Redesigning a nanobody against a bacterial ABM domain-containing protein

Target, a bacterial ABM domain-containing protein: MSIGRVTVLEFQSPEDVDAAEAYYEKIRDQAFPTLELVLNIRTGPTSLMSIATYPSYDAAARNLPARQVFQKEVRARVTDTFYHEGDITYFFQNAVPVVEKERQP

Starting nanobody (numbered sequentially along the chain): QVQLQESGGGLVQAGGSLRLSCKASGIISRIDYMTWYRQAPGKERELVALIYKNGRTYTVDSVKGRFTISRDNVQNTVYLEMNNLKPEDTAVYYCNAFDWYYADDYWGQGTQVTVSS

In silico complex, binder last:
Amino acid sequence: MSIGRVTVLEFQSPEDVDAAEAYYEKIRDQAFPTLELVLNIRTGPTSLMSIATYPSYDAAARNLPARQVFQKEVRARVTDTFYHEGDITYFFQNAVPVVEKERQP
Amino acid sequence: QVQLQESGGGLVQAGGSLRLSCKASGIISRIDYMTWYRQAPGKERELVALIYKNGRTYTVDSVKGRFTISRDNVQNTVYLEMNNLKPEDTAVYYCNAFDWYYADDYWGQGTQVTVSS
């Protein structure tokens, strides 16, 4: 996990966000074989921030043609796009949540 | 709108070198990276190399170490320096730019590279 690809999309409607995510899920494994992790964050009813991670710039670059096709397919649903890539310089994920047992009376 | 024009193709003997140029003009503010593709007869167009605005590059394994992509931001020109050319590098080479806002590809006309053995 070395590079993050950030895309911020504004959509015409909340239903368009749902449709774009459904389409992504349908094609994800075939179109983006180098993807490690993707997080989608709804920052508003029609606003989506998508963060995808890759093990290297080579891995990220190899799926750019497929990512461009995705953008073309959702274009009619989108009113604005912002795209960035950069190094992942900090990452932390907790391994296991702590589960406390309830005391019985 | 973005216009791309390739130049620098030609006929070269195996082991030789060529330098391709791609001059970009028009509204390029949303173009985050530029790409070289190639298409050999009877084959699909394939990615060769890519350069980002920040200077980072990617080159496919088959040409890594032989091809170098670079850019001149003053002249808005991307270069593909091809060394130790092989007959299998024979193709039409295309420059490409992608605009994320419009989801549009822009292609140059292509430049022929022919490597004779």
């Amino acid at each position: 996990m070395s590079i993050g690809r950030v895309t911020v999309l504004e959509f015409q409607s909340p239903e368009d966000v749902d449709a774009a995510e459904a389409y992504y899920e349908k094609i994800r494994d075939q179109a983006f074989p180098t993807l490690e992790l993707v997080l989608n964050i709804r920052t508003g009813p029609t606003s989506l921030m998508s963060i995808a991670t890759y093990p290297s710039y080579d891995a990220a670059a190899r799926n750019l043609p497929a990512r461009q096709v995705f953008q073309k397919e959702v274009r009619a649903r989108v009113t604005d796009t912002f795209y960035h890539e950069g190094d992942i310089t900090y990452f932390f994920q907790n391994a296991v949540p702590v589960v406390e047992k309830e005391r019985q009376p | 709108q973005v216009q791309l024009q390739e130049s620098g193709g030609g006929l070269v003997q195996a082991g030789g070198s060529l330098r391709l140029s791609c001059k970009a003009s028009g509204i390029i503010s949303r173009i985050d990276y530029m790409t070289w593709y190639r298409q050999a007869p009877g084959k699909e167009r394939e990615l060769v190399a890519l350069i980002y605005k920040n200077g980072r590059t990617y080159t496919v394994d088959s040409v890594k170490g032989r091809f170098t992509i670079s850019r001149d931001n003053v002249q808005n020109t991307v270069y593909l320096e091809m060394n130790n050319l092989k007959p299998e590098d024979t193709a039409v080479y295309y420059c490409n730019a992608f605009d994320w806002y419009y989801a549009d590809d822009y292609w140059g006309q292509g430049t022929q590279v022919t490597v004779s053995s």

All structures and binding effects here are computed rather than measured, and they may be mistaken.

1. The Y58N/A103K candidate is predicted to bind far more weakly than the starting design, which remains the baseline. Originally, binder Y58 in CDR2 lies against target D58, A61 and R62, while A103 in CDR3 nestles against target Q71, K72 and R75. The candidate has no reliable bound structure, so its contacts are unknown. Losing an aromatic ring could hurt, as could putting a long, positive lysine beside two positive target residues.

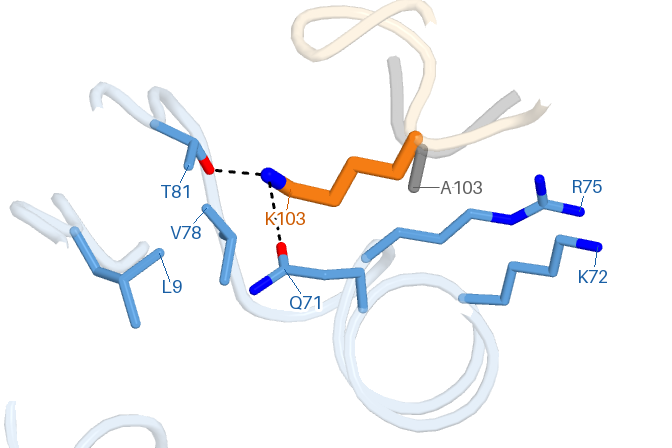
A103K near target Q71, K72 and R75, with the old side chain gray, the new one orange and target residues blue. Dashes in these pictures mark polar contacts in a single prediction; the text follows the consensus of the predictions, so the two can differ.

2. With Y33L in CDR1, the binder's hold is expected to loosen, so the baseline stays. The tyrosine contacts target L64 and Y83 and hydrogen-bonds to target Q68. Leucine keeps only the L64 contact, and neighboring binder D32 also loses touch with Y83. A plausible reading is that this position benefits from a side chain able to form hydrogen bonds.

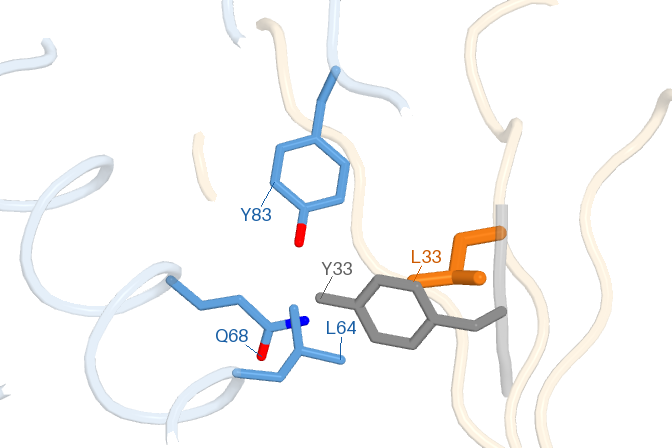
Y33L with target L64, Q68 and Y83.

3. For predicted binding, F98L/W100Q/Y101H in CDR3 is harmful and is dropped. Binder F98 rests on target Q68, Q71 and K72, whereas leucine finds no lasting partner. W100 covers target R67, Q68, Q71 and Y83, whereas glutamine only grazes T81 and Y83. Residue 101 shifts from target D80 to F82, and binder Y33 loses its hydrogen bond. Removing two rings from the target helix is a likely cause, though the replacements are not separated.

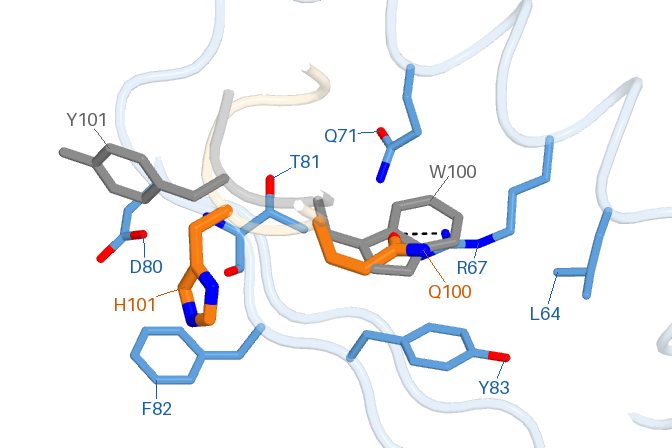
W100Q and Y101H with target R67, Q71, D80, F82 and Y83.

4. The prediction for Y33D/L50I is an improvement, and this becomes the baseline. In CDR2, L50 only brushes target L64, but isoleucine packs against both A61 and L64. Binder D33 gives up the tyrosine's packing and its bond to target Q68, and hydrogen-bonds to target Y83 instead. Binder D32 and Y52 lose their contacts with target Y83 and E85, respectively. The new hydrophobic fit, the new bond or both may outweigh those losses.

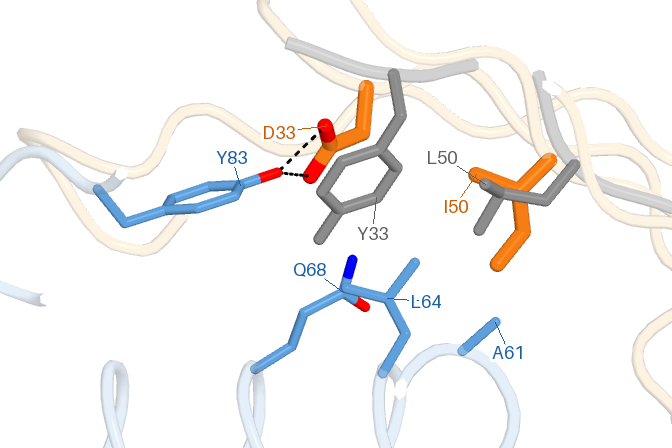
Y33D and L50I with target A61, L64, Q68 and Y83.

5. With Y101I, the binder is predicted to rank above the baseline, and the replacement is carried forward. This CDR3 tyrosine leans on target D80, while isoleucine merely skims target T79, D80 and T81. The contacts do not explain the gain, but they suggest that a ring is unnecessary here.

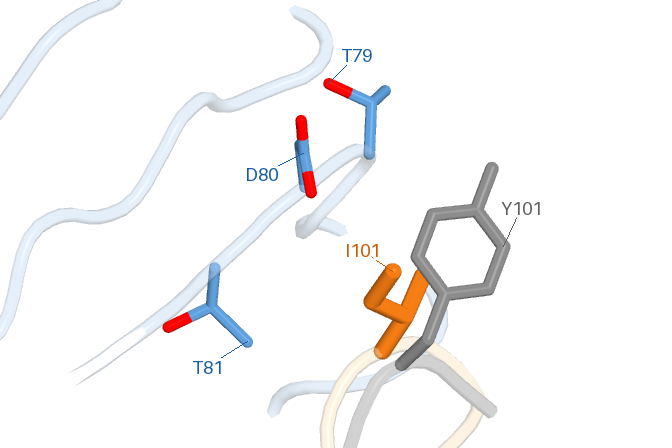
Y101I beside target T79, D80 and T81.

6. The modelled interaction of F98Y/D105E loses a great deal of strength, leaving the baseline unchanged. Binder Y98 hydrogen-bonds to the backbone of target Q68 and still touches that residue, but lacks phenylalanine's packing against Q71 and K72. Further along CDR3, E105 preserves the aspartate's salt bridge to target K72. Suspicion therefore falls on the added hydroxyl, which may draw the ring out of position, although Y98 is not tested alone.

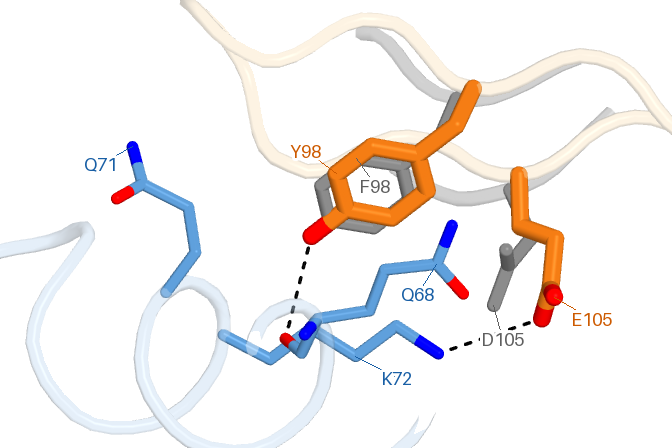
F98Y and D105E with target Q68, Q71 and K72.

7. With F98N/W100F present, the binder's hold is expected to loosen sharply, and neither is kept. N98 trades the ring's packing for a hydrogen bond to target Q71. W100 spans target L64, R67, Q68, Q71 and Y83, but F100 keeps only Q71 of these and settles against L9, V74, V78 and T81. Binder A103 loses target Q71 and K72, while binder Y37 and N96 gain hydrogen bonds to target Q68. The loop appears to reseat, with new polar contacts failing to compensate.

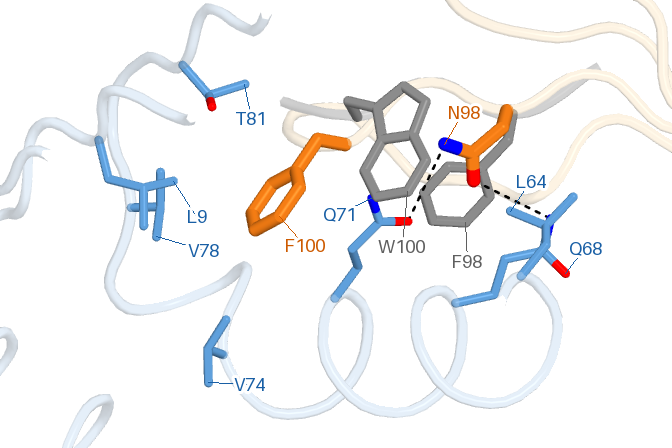
F98N and W100F with target L9, L64, Q68, Q71, V74, V78 and T81.

8. F98N alone is very harmful to predicted binding, so the baseline keeps F98. No dependable bound arrangement emerges for this candidate, but it does isolate the position: asparagine is damaging even with binder W100 intact. The likely reason is that a small amide cannot replace the flat, nonpolar face that phenylalanine lays across target Q68, Q71 and K72.

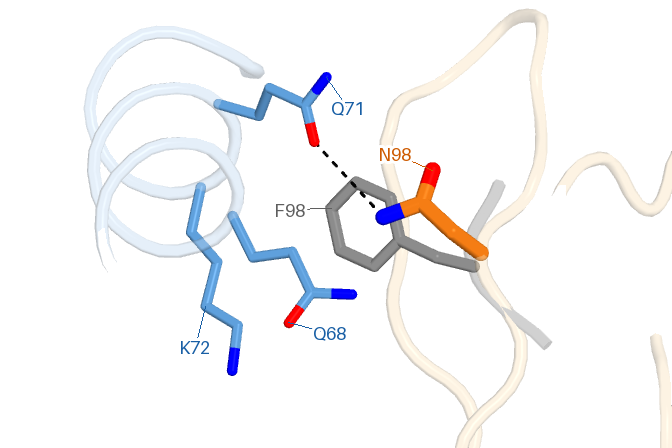
F98N with target Q68, Q71 and K72.

9. The computed verdict on D33R/T35M/I101V is a major setback, and the baseline stands. In this comparison all three original residues make only light contact: D33 with target L64, Q68 and Y83, T35 in CDR1 with target L64, and I101 with target T79 through T81. The candidate cannot be placed on the target with confidence. Two longer CDR1 side chains may crowd the interface, and one reverses a charge, but the cause is unresolved.

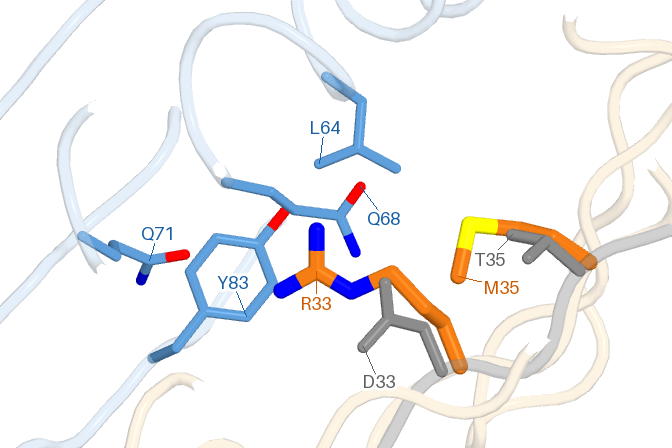
D33R and T35M with target L64, Q68, Q71 and Y83.

10. With D99G/I101Q/D105E in CDR3, the binder is expected to outrank the baseline, and all three are adopted. Q101 turns a glancing contact into a hydrogen bond with target D80. The longer E105 packs against target K72 while keeping the salt bridge. Residue 99 has no stable target contact either way, though glycine may ease the loop's geometry. The gain comes despite losing the bond from binder W100's backbone to target Q71 and the salt bridge from binder D104 to target R75. Binder D61 also ends up near the like-charged target D58. No single replacement can take the credit.

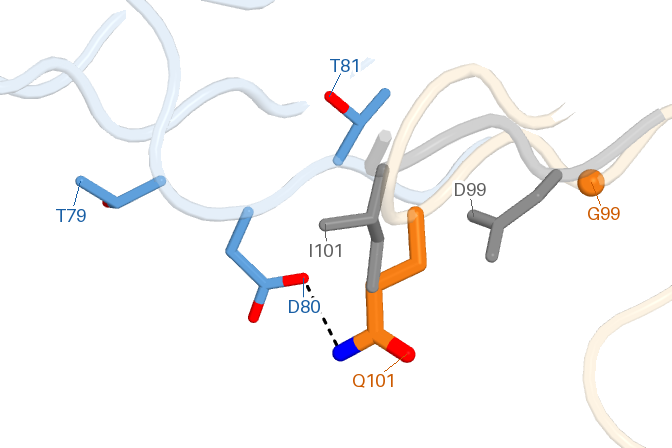
I101Q and D99G with target T79, D80 and T81.

11. The Y58R/A103E candidate's predicted interaction is much weaker than the baseline's, so it is discarded. Binder Y58 normally contacts target D58 and A61, and A103 fits against target Q71, K72 and R75, with its backbone bonded to R75. Both new charges look complementary on paper, yet no trustworthy complex results. Shape may matter more than charge at one or both sites.

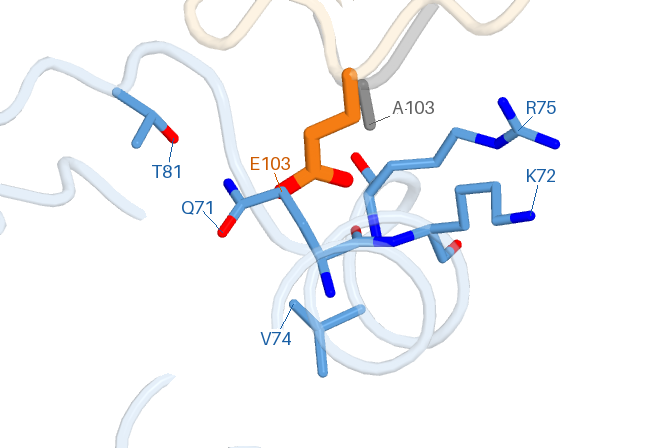
A103E, laid onto the earlier design's pose, with target Q71, K72 and R75.

12. Given Y52M/F98I/A103M, the binder's modelled grip slackens greatly, and the baseline is retained. In CDR2, M52 packs against target L64, which the tyrosine only brushes. Binder I98 keeps target Q68 but loses Q71 and K72, and M103 exchanges target K72 for V78. Extra contacts appear elsewhere, including a hydrogen bond from binder Y37 to target Q68. The result fits the other losses of F98, although either methionine could contribute.

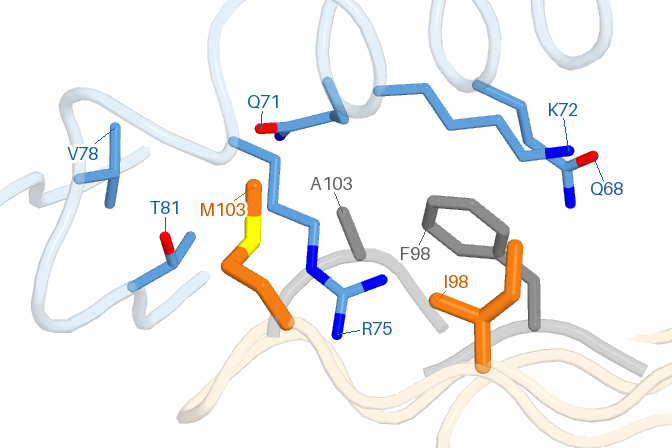
A103M and F98I with target Q68, Q71, K72, R75 and V78.

13. For computed binding, R56I/A103S/E105D is severely harmful and goes no further. In CDR2, R56 lies against target Y57 and forms a salt bridge with target E85, and isoleucine does neither. S103 retains the alanine's packing and hydrogen-bonds to the backbone of target Q71, but the backbone bond to target R75 disappears. D105 keeps only the salt bridge to target K72. At target D58, a hydrogen bond from binder Y58 replaces a salt bridge from binder K64. Losing the arginine is a reasonable but unproven explanation.

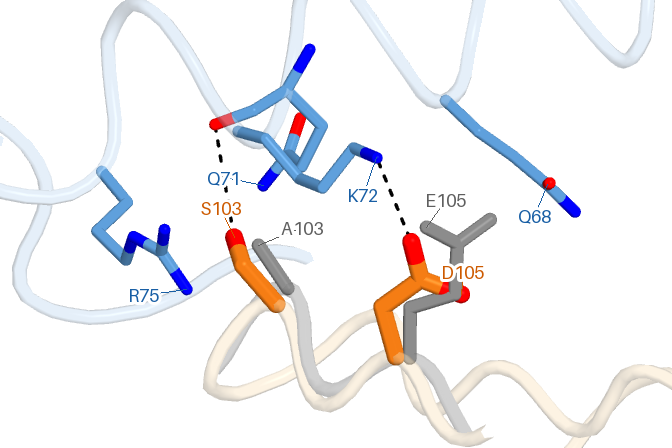
A103S and E105D with target Q68, Q71, K72 and R75.

14. Y58L amounts to a large predicted setback, so the tyrosine stays in the baseline. Leucine still reaches target A61 but no longer covers target D58. Since this is the only replacement, the loss traces to binder position 58. Hydrophobicity alone seems insufficient there, and this stretch of target helix probably needs the breadth of an aromatic ring.

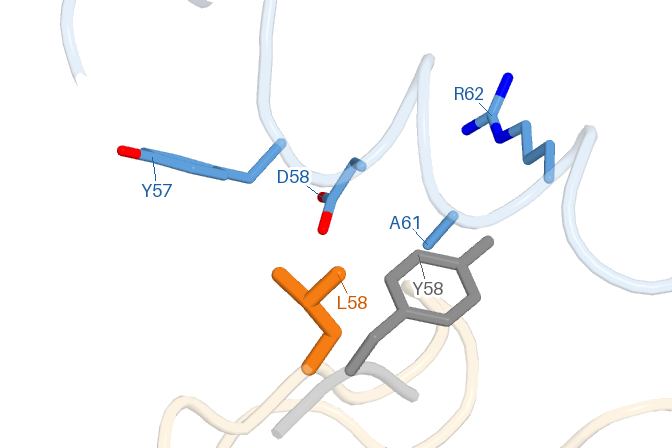
Y58L with target Y57, D58, A61 and R62.

15. With the reversion I50L, the binder is predicted to rank alongside the baseline, which keeps I50. Leucine holds on to target L64 and loses A61. Meanwhile, binder D33 and Y52 pick up packing on L64 as W100 gives it up. Either isomer appears acceptable, hinting that Y33D matters more in candidate 4, although the surrounding sequence now differs.

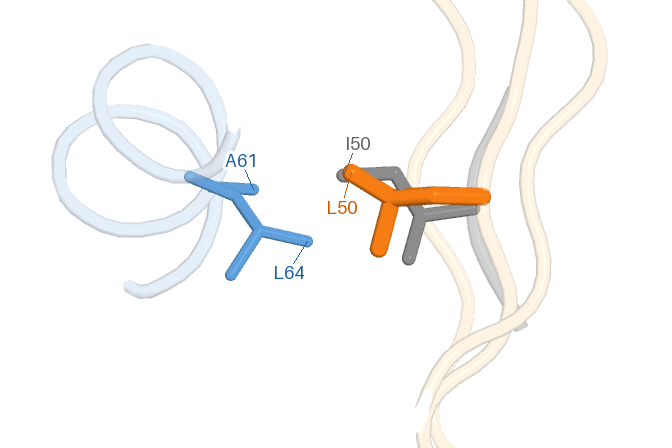
I50L with target A61 and L64.

16. The modelled interaction of Y52I/Y58W gains strength over the baseline, and both replacements are kept. Where Y58 rests on target D58 and A61, tryptophan spreads across target Y57, A61 and R62 and hydrogen-bonds to D58. I52 exchanges faint contacts with target A61, L64 and Y83 for packing against E85. Binder R56 gains a salt bridge to target D87, binder D33 switches its hydrogen bond from target Y83 to Q68, and binder K64 loses its salt bridge to target D58. A broader ring bearing a hydrogen-bond donor plausibly suits this helix, but I52 may share the credit.

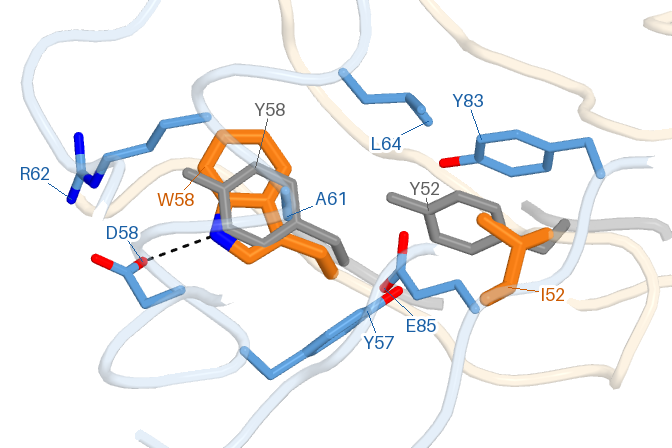
Y58W and Y52I with target Y57, D58, A61, R62 and E85.

Candidate 16 is the best design overall and is predicted to bind far better than the start. It carries Y33D/L50I/Y52I/Y58W/D99G/Y101Q/D105E, and its interface is modelled with confidence.

Final sequence: QVQLQESGGGLVQAGGSLRLSCKASGIISRIDDMTWYRQAPGKERELVAIIIKNGRTWTVDSVKGRFTISRDNVQNTVYLEMNNLKPEDTAVYYCNAFGWQYADEYWGQGTQVTVSS

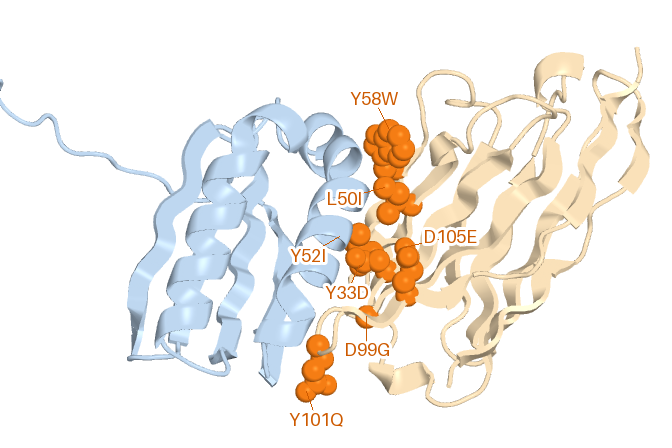
The whole final complex, with the target pale blue, the binder pale orange and side chains that differ from the start as orange spheres.

For this target, the predictions favor aromatic side chains laid along its helical surface. Binder position 58 does best with a broad ring, tyrosine or tryptophan, near target D58 and A61. Position 98 favors phenylalanine against target Q68, Q71 and K72. Single replacements support the importance of both positions. W100 across target L64, R67, Q68, Q71 and Y83, a small A103 beside target Q71, K72 and R75, and R56 near target E85 and D87 also look worth keeping, though these are only ever changed in combination.

Around that core, the predictions favor isoleucine or leucine at binder position 50 against target L64, and accommodate isoleucine at 52. They also favor matched polar partners: binder D33 with target Q68 or Y83, Q101 with target D80, and an acidic residue at 105 with target K72. They argue against nonaromatic residues at 58, any tested substitute for F98, shrinking W100, and long or charged residues at 103. Above all, they discourage trading the ring packing at 58 or 98 for an extra hydrogen bond or a tempting charge pair.